The target is a bacterial RCK N-terminal domain-containing protein.

Target sequence: MKTREVFVVGDSLFAETLVEILGKSENISVIGTAPNSESALSLLEKQFPDAVIVAVADENAVAAFSPILVANPNLPIIHTDINTNQVQVITNQFIDAHITDLMDAIADLPDRDSGRDHKMSK

Starting binder: SAEAEDRSLLILLEALSDVFIKKLERMEGVASSEEVLELHRELLRILGKIRARFEEHGNEELLRVFRGYYEIVSREFEIHYRKAKARD

Predicted complex (target, then binder):
Amino acid sequence: MKTREVFVVGDSLFAETLVEILGKSENISVIGTAPNSESALSLLEKQFPDAVIVAVADENAVAAFSPILVANPNLPIIHTDINTNQVQVITNQFIDAHITDLMDAIADLPDRDSGRDHKMSK
Amino acid sequence: SAEAEDRSLLILLEALSDVFIKKLERMEGVASSEEVLELHRELLRILGKIRARFEEHGNEELLRVFRGYYEIVSREFEIHYRKAKARD
Repeated sequence: MKTREVFVVGDSLFAETLVEILGKSENISVIGTAPNSESALSLLEKQFPDAVIVAVADENAVAAFSPILVANPNLPIIHTDINTNQVQVITNQFIDAHITDLMDAIADLPDRDSGRDHKMSK
Repeated sequence: SAEAEDRSLLILLEALSDVFIKKLERMEGVASSEEVLELHRELLRILGKIRARFEEHGNEELLRVFRGYYEIVSREFEIHYRKAKARD
């Protein structure tokens, strides 16, 4: 029903295969691609996907997604690699620099539900 | 489930072959022999992982489909390799 817009970073055969597969889904739209994170940064200034998929297989995965994360701090990043059976979902959350806010963030780890995060508007 | 994963692996395999062939076509007349060989190595790595999953699930029908697919890809590789050797 709702279409998720994604941007894919990578130039490998696996990355292009992912774009092909995702492009056939009615629930997912690939709105852009780039061969690396540096090229992706300029394109992401004009495009606003729901997530970035980083399909870079190697020891440089952090180097691939870190510039994107810094420039787009609220943009979810999904890292996938042909050599693993798992995907990594990376999000950022920024909080005020008070010790009680840190303690609250720690307390809200895992066994929470959606309960605490959506109260920030007040 | 193993059945759902096998269907997903077939989707991956079909998309992989289509993308691979299209990439080879774009490389014709432009790419070096080294670039073509590297693309084939990349393909073999992915195919090896798909084969391992089919073997783990014990689906002989899917393994037969995989082998047939591998033969098609290998024939295309040989064609392009011969073209690269003849080009001088």

All structures here are computed, and every change in binding is a prediction rather than a measurement.

## Mutant 1: V19T and E42N

The starting binder is the first incumbent, the design to beat. Its Val19, on helix 1, touches target Leu13, Glu16, Thr17 and Glu20. Its Glu42, on helix 2, touches target Ser12 and Leu13 and hydrogen-bonds to the Leu13 backbone.

Replacing both is predicted to be tolerated, without gain, so the incumbent stays. Thr19, shaped much like valine, keeps its neighbours except Glu20. The shorter Asn42 makes no lasting contact, suggesting that the backbone bond is dispensable here.

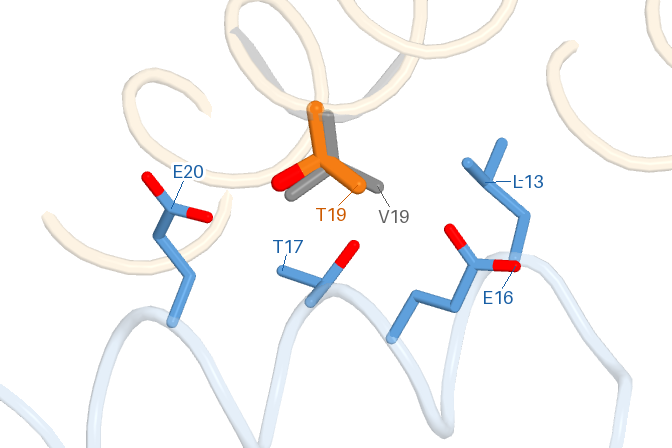
V19T beside target Leu13, Glu16, Thr17 and Glu20, with the old side chain gray, the new one orange and target residues blue. Here and below, any dashes link polar atoms that lie close in one sampled model; the text counts only contacts that most of the models share.

## Mutant 2: R51I and L62K

Binder Arg51, on helix 2, and Leu62, on helix 3, have no steady contact with the target.

The pair is predicted to be severely damaging, and no reliable complex emerges. Interface contacts do not explain this. One or both substitutions may disturb the binder's own fold.

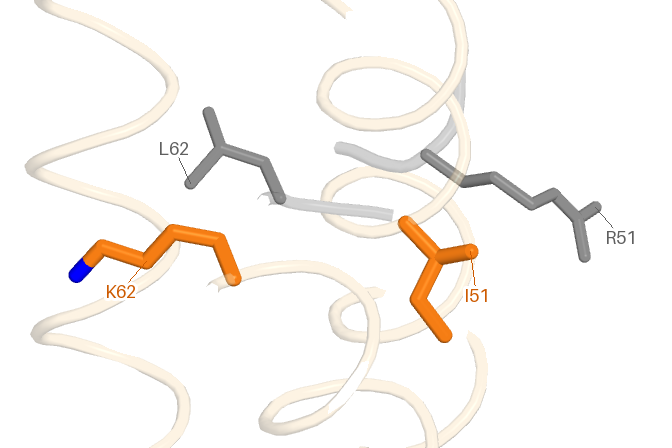
R51I and L62K overlaid on the incumbent's pose, with no target residue near enough to draw.

## Mutant 3: V19N and K49H

Binder Val19 lies against the target helix that runs through Leu13 and Glu20. Lys49, on binder helix 2, touches target Ile82 and hydrogen-bonds to Asn83.

By the model, this mutant is about as likely to bind as the incumbent, which remains. Asn19 hydrogen-bonds to target Thr17 and Glu20, while His49 meets Ile82 and Asn85. New polar bonds may simply offset the lost packing.

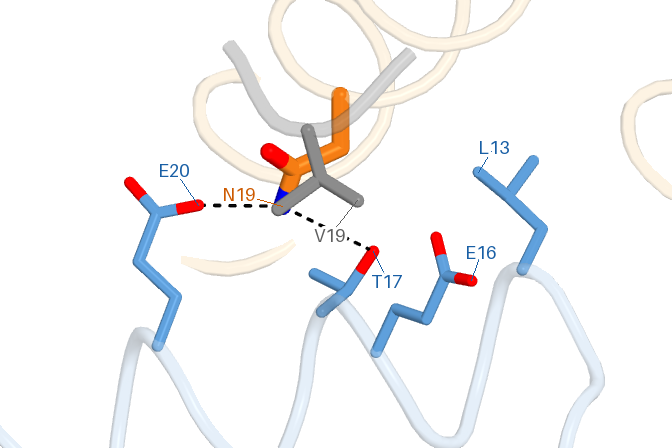
V19N with target Leu13, Glu16, Thr17 and Glu20.

## Mutant 4: E42L

Leucine replaces binder Glu42, which sits against target Ser12 and bonds to the Leu13 backbone.

The model makes this mutant less likely to bind. Leu42 only grazes target Leu13, and binder Ile46 loses its hold on that residue. A branched, nonpolar side chain probably suits the exposed backbone here poorly.

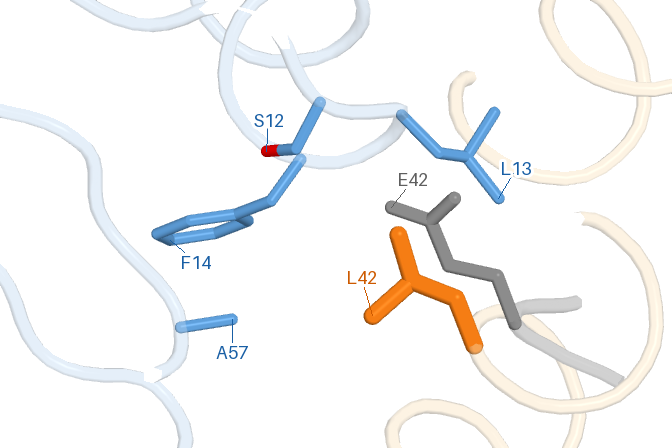
E42L with target Ser12, Leu13, Phe14 and Ala57.

## Mutant 5: V19E

This substitution puts a negative charge at binder Val19, whose neighbours include target Glu16 and Glu20.

Predicted binding suffers badly, and the model cannot place the binder with confidence. Since neutral threonine and asparagine were accommodated in earlier mutants, repulsion from the two glutamates is a likelier cause than polarity itself.

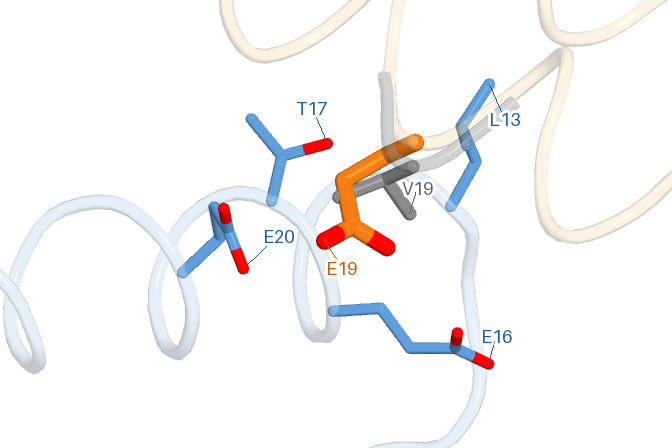
V19E overlaid on the incumbent's pose, with target Leu13, Glu16, Thr17 and Glu20.

## Mutant 6: D18L and E42W

Binder Asp18, on helix 1, lies near the like-charged target Glu20, and Glu42 contacts target Ser12 and Leu13.

Together the substitutions are predicted to be highly damaging, leaving no dependable binding mode. Tryptophan may be too bulky beside the target backbone, though its effect cannot be separated from that of Leu18.

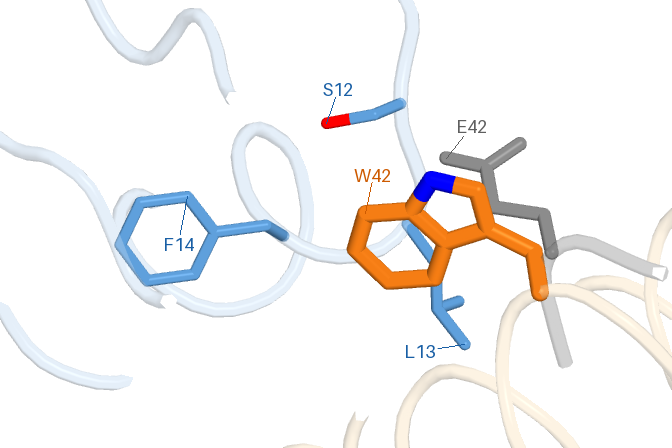
E42W with target Ser12, Leu13 and Phe14.

## Mutant 7: I11V

Binder Ile11, on helix 1, rests against target Ile21, and valine trims it by one carbon.

The change is predicted to be neutral and is not kept. Val11 no longer reaches the target consistently, so this contact probably contributes little.

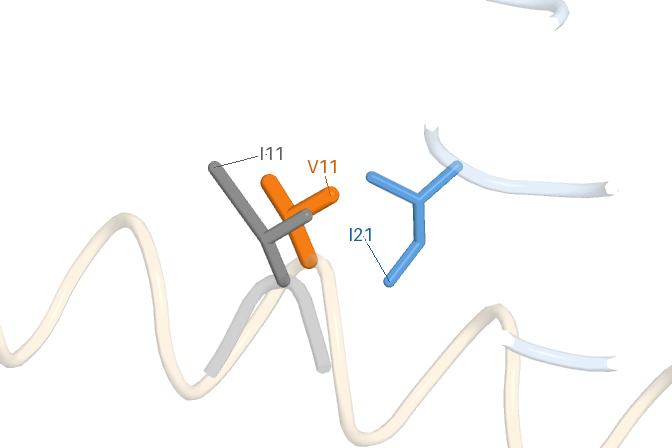
I11V with target Ile21.

## Mutant 8: K23Y

Binder Lys23, on helix 1, lies along target Glu16 and forms a salt bridge with it.

With tyrosine there, the binder is far less likely to bind, by the model, and its position becomes uncertain. Losing the positive charge, adding a rigid ring, or both could be responsible.

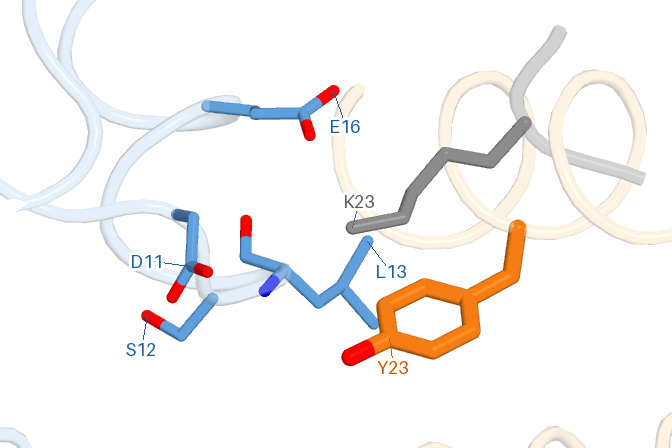
K23Y overlaid on the incumbent's pose, with target Asp11, Ser12, Leu13 and Glu16.

## Mutant 9: E42Q

Binder Glu42, the partner of target Ser12 and the Leu13 backbone, becomes an amide of nearly identical size.

This substitution is predicted to be advantageous, and the mutant becomes the incumbent. Gln42 keeps the backbone hydrogen bond and still touches target Leu13, although binder Val19 and Ile46 slip off that residue. The likely benefit is the same reach without the charge, which is costly to bury and may be unwelcome on an acidic stretch of the target.

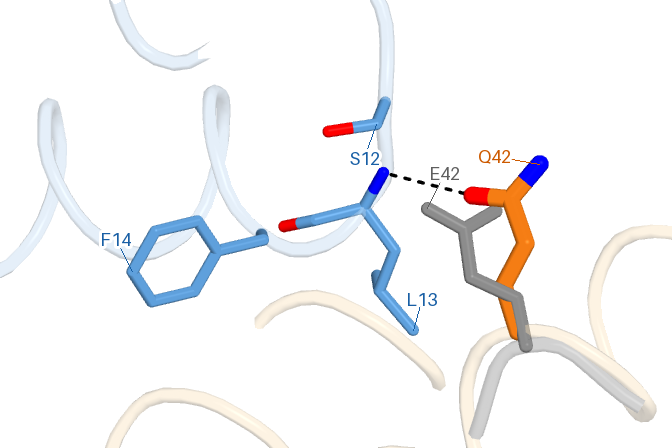
E42Q with target Ser12, Leu13 and Phe14.

## Mutant 10: Q42H

Histidine replaces the new incumbent's Gln42, which touches target Leu13 and bonds to its backbone.

The prediction is that this is damaging. His42 leans on target Ser12 instead, and a distant new hydrogen bond from binder Glu5 to target Asn85 does not compensate. Although polar, the ring probably cannot fit where the flexible amide does.

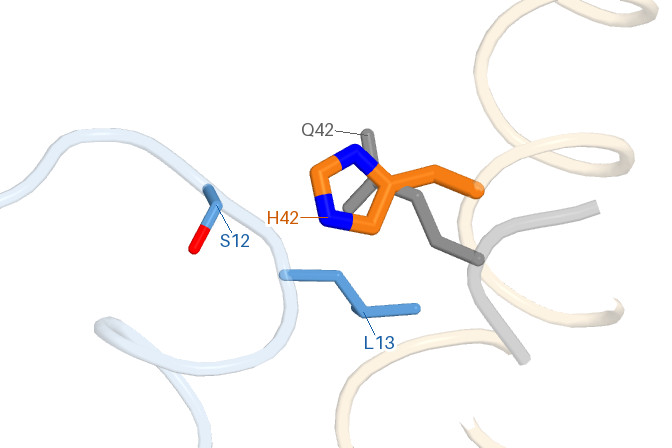
Q42H with target Ser12 and Leu13.

## Mutant 11: Q42F

Phenylalanine takes the place of binder Gln42 against target Leu13.

The model rates this mutant far less likely to bind and finds no convincing arrangement for it. The ring adds bulk and offers the backbone no hydrogen-bonding partner, which probably combines the drawbacks of histidine and leucine.

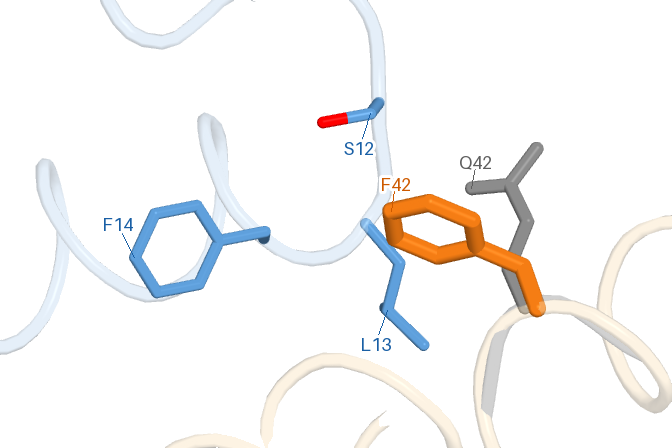
Q42F overlaid on the incumbent's pose, with target Ser12, Leu13 and Phe14.

## Mutant 12: D18E

Binder Asp18, close to target Glu20, gains one carbon and keeps its charge.

The substitution is predicted to be tolerated but no better, so Asp18 stays. Glu18 forms a salt bridge with target Lys24 while remaining near Glu20. Attraction and repulsion may roughly cancel.

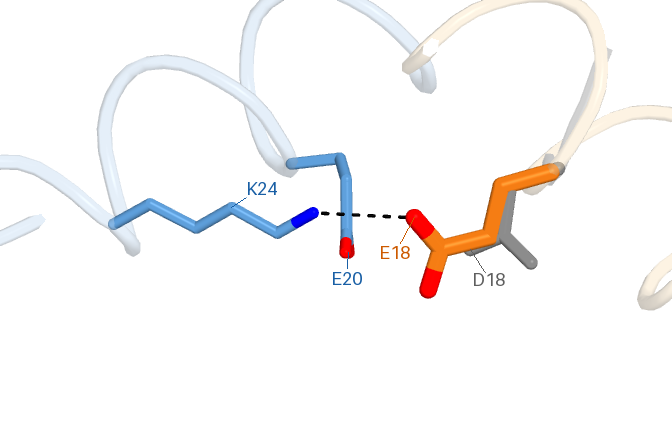
D18E with target Glu20 and Lys24.

## Mutant 13: R45E and K49V

Both positions lie on binder helix 2. Arg45 has no stable target contact, while Lys49 touches Ile82 and Asn83 in a target loop.

The pair makes binding more likely, by the model, and this mutant takes over as incumbent. Glu45 hydrogen-bonds to target Asn83, and Val49 sits against Ile82. Binder Ile46 also regains target Leu13, and binder Arg53 bonds to Asn85. The loop's polar and nonpolar side chains may each now have a better-matched partner, but neither substitution can be credited alone.

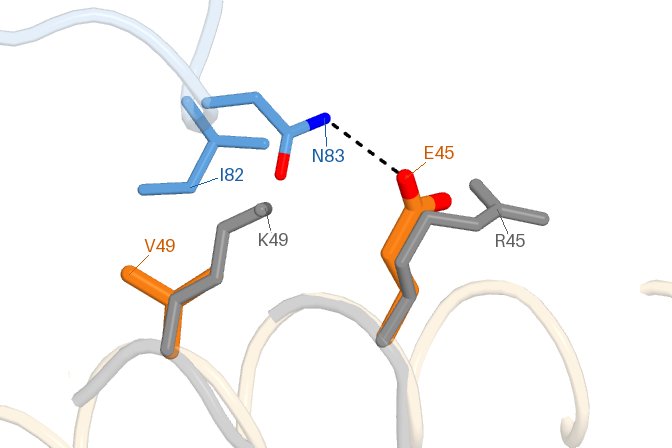
K49V and R45E with target Ile82 and Asn83.

## Mutant 14: K23E and I46L

Binder Lys23 forms a salt bridge with target Glu16, and Ile46, on helix 2, nestles among target Leu13, Phe14 and Ile82.

These substitutions are predicted to be severely damaging, with no trustworthy complex. Charge reversal opposite Glu16 is a plausible cause, though leucine's different branching could also spoil the hydrophobic fit.

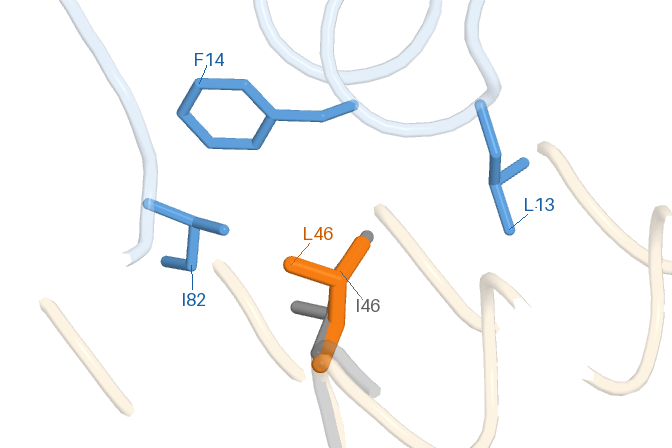
I46L overlaid on the incumbent's pose, with target Leu13, Phe14 and Ile82.

## Mutant 15: L12Y and Q42M

Binder Leu12, on helix 1, only brushes target Phe14, Thr17, Ile21 and Ile82. Gln42 holds the target's Leu13 backbone.

By the model, the mutant is much less likely to bind. Tyr12 does settle against Phe14, Thr17 and Ile21 and bonds to the Phe14 backbone. However, Met42 makes only glancing contact, and binder Glu45 loses target Asn83. The new contacts may come at the expense of how helix 2 is seated, though either substitution could be the cause.

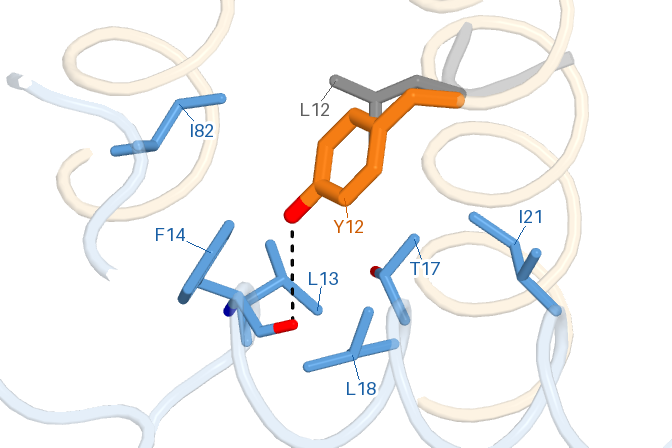
L12Y with target Leu13, Phe14, Thr17, Leu18, Ile21 and Ile82.

## Mutant 16: Q42Y and L43Y

Binder Gln42 and Leu43, neighbours on helix 2, both touch target Leu13.

Heavy damage is predicted for the double tyrosine. Tyr42 hydrogen-bonds to target Ser12 and touches Leu13 and Phe14, while Tyr43 stays on Leu13. Yet binder Leu39 and Ile46 lose Leu13, and Glu45 loses Asn83. The added bulk may prop the helix away from its other partners.

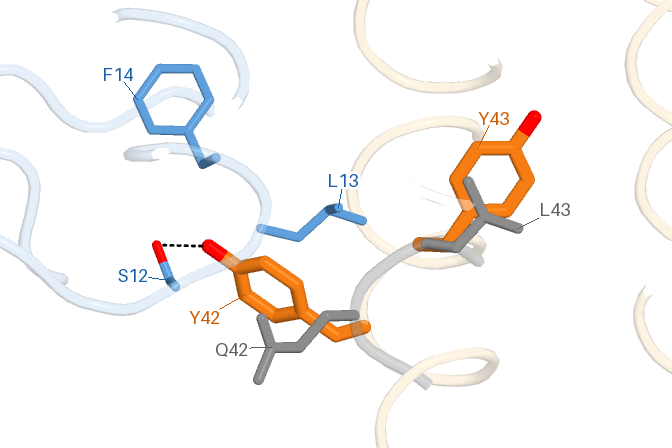
Q42Y and L43Y with target Ser12, Leu13 and Phe14.

## Mutant 17: D18K

Lysine reverses the charge of binder Asp18, next to target Glu20.

The predicted effect is neutral, and the incumbent stands. Lys18 forms a salt bridge with Glu20 but comes close to target Lys24. This mirrors D18E, suggesting that either charge meets both attraction and repulsion here.

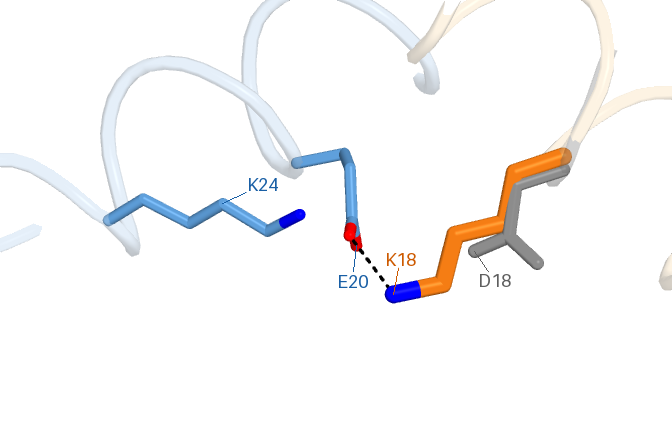
D18K with target Glu20 and Lys24.

## The final design

The best design is mutant 13, which carries E42Q, R45E and K49V. Its interface is modelled with confidence, and it is predicted to be far more likely to bind than the starting binder.

Final binder: SAEAEDRSLLILLEALSDVFIKKLERMEGVASSEEVLELHRQLLEILGVIRARFEEHGNEELLRVFRGYYEIVSREFEIHYRKAKARD

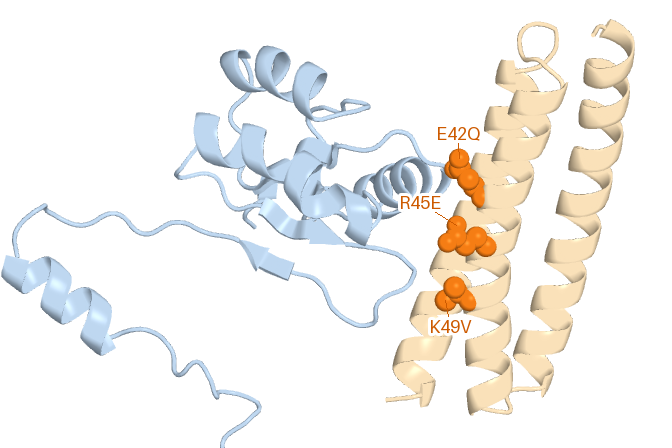
The whole final complex, with the target pale blue, the binder pale orange and side chains that differ from the start as orange spheres.

## What this target wants

The predictions favor a hydrophobic cradle for target Leu13, formed by binder Leu16, Phe20, Leu39, Leu43 and Ile46, with Ile46 also reaching Phe14 and Ile82. Beside it, glutamine is the preferred residue at binder position 42, bonding to the Leu13 backbone. Every mutant with a ring or a nonpolar side chain there fares worse, though several carry a second substitution.

Facing target Glu16 and Glu20, the model favors a small, uncharged side chain at binder position 19 and lysine at 23, with Arg26 also pairing with Glu16. Acidic residues at 19 or 23 are best avoided. At the target loop, it favors binder Glu45 and Val49 together, facing Asn83 and Ile82, with Arg53 reaching Asn85.

Binder position 11 tolerates trimming, and position 18 accepts either charge. Bulky additions near target Leu13 are risky even when they create contacts, and binder residues away from the interface cannot be assumed free to change.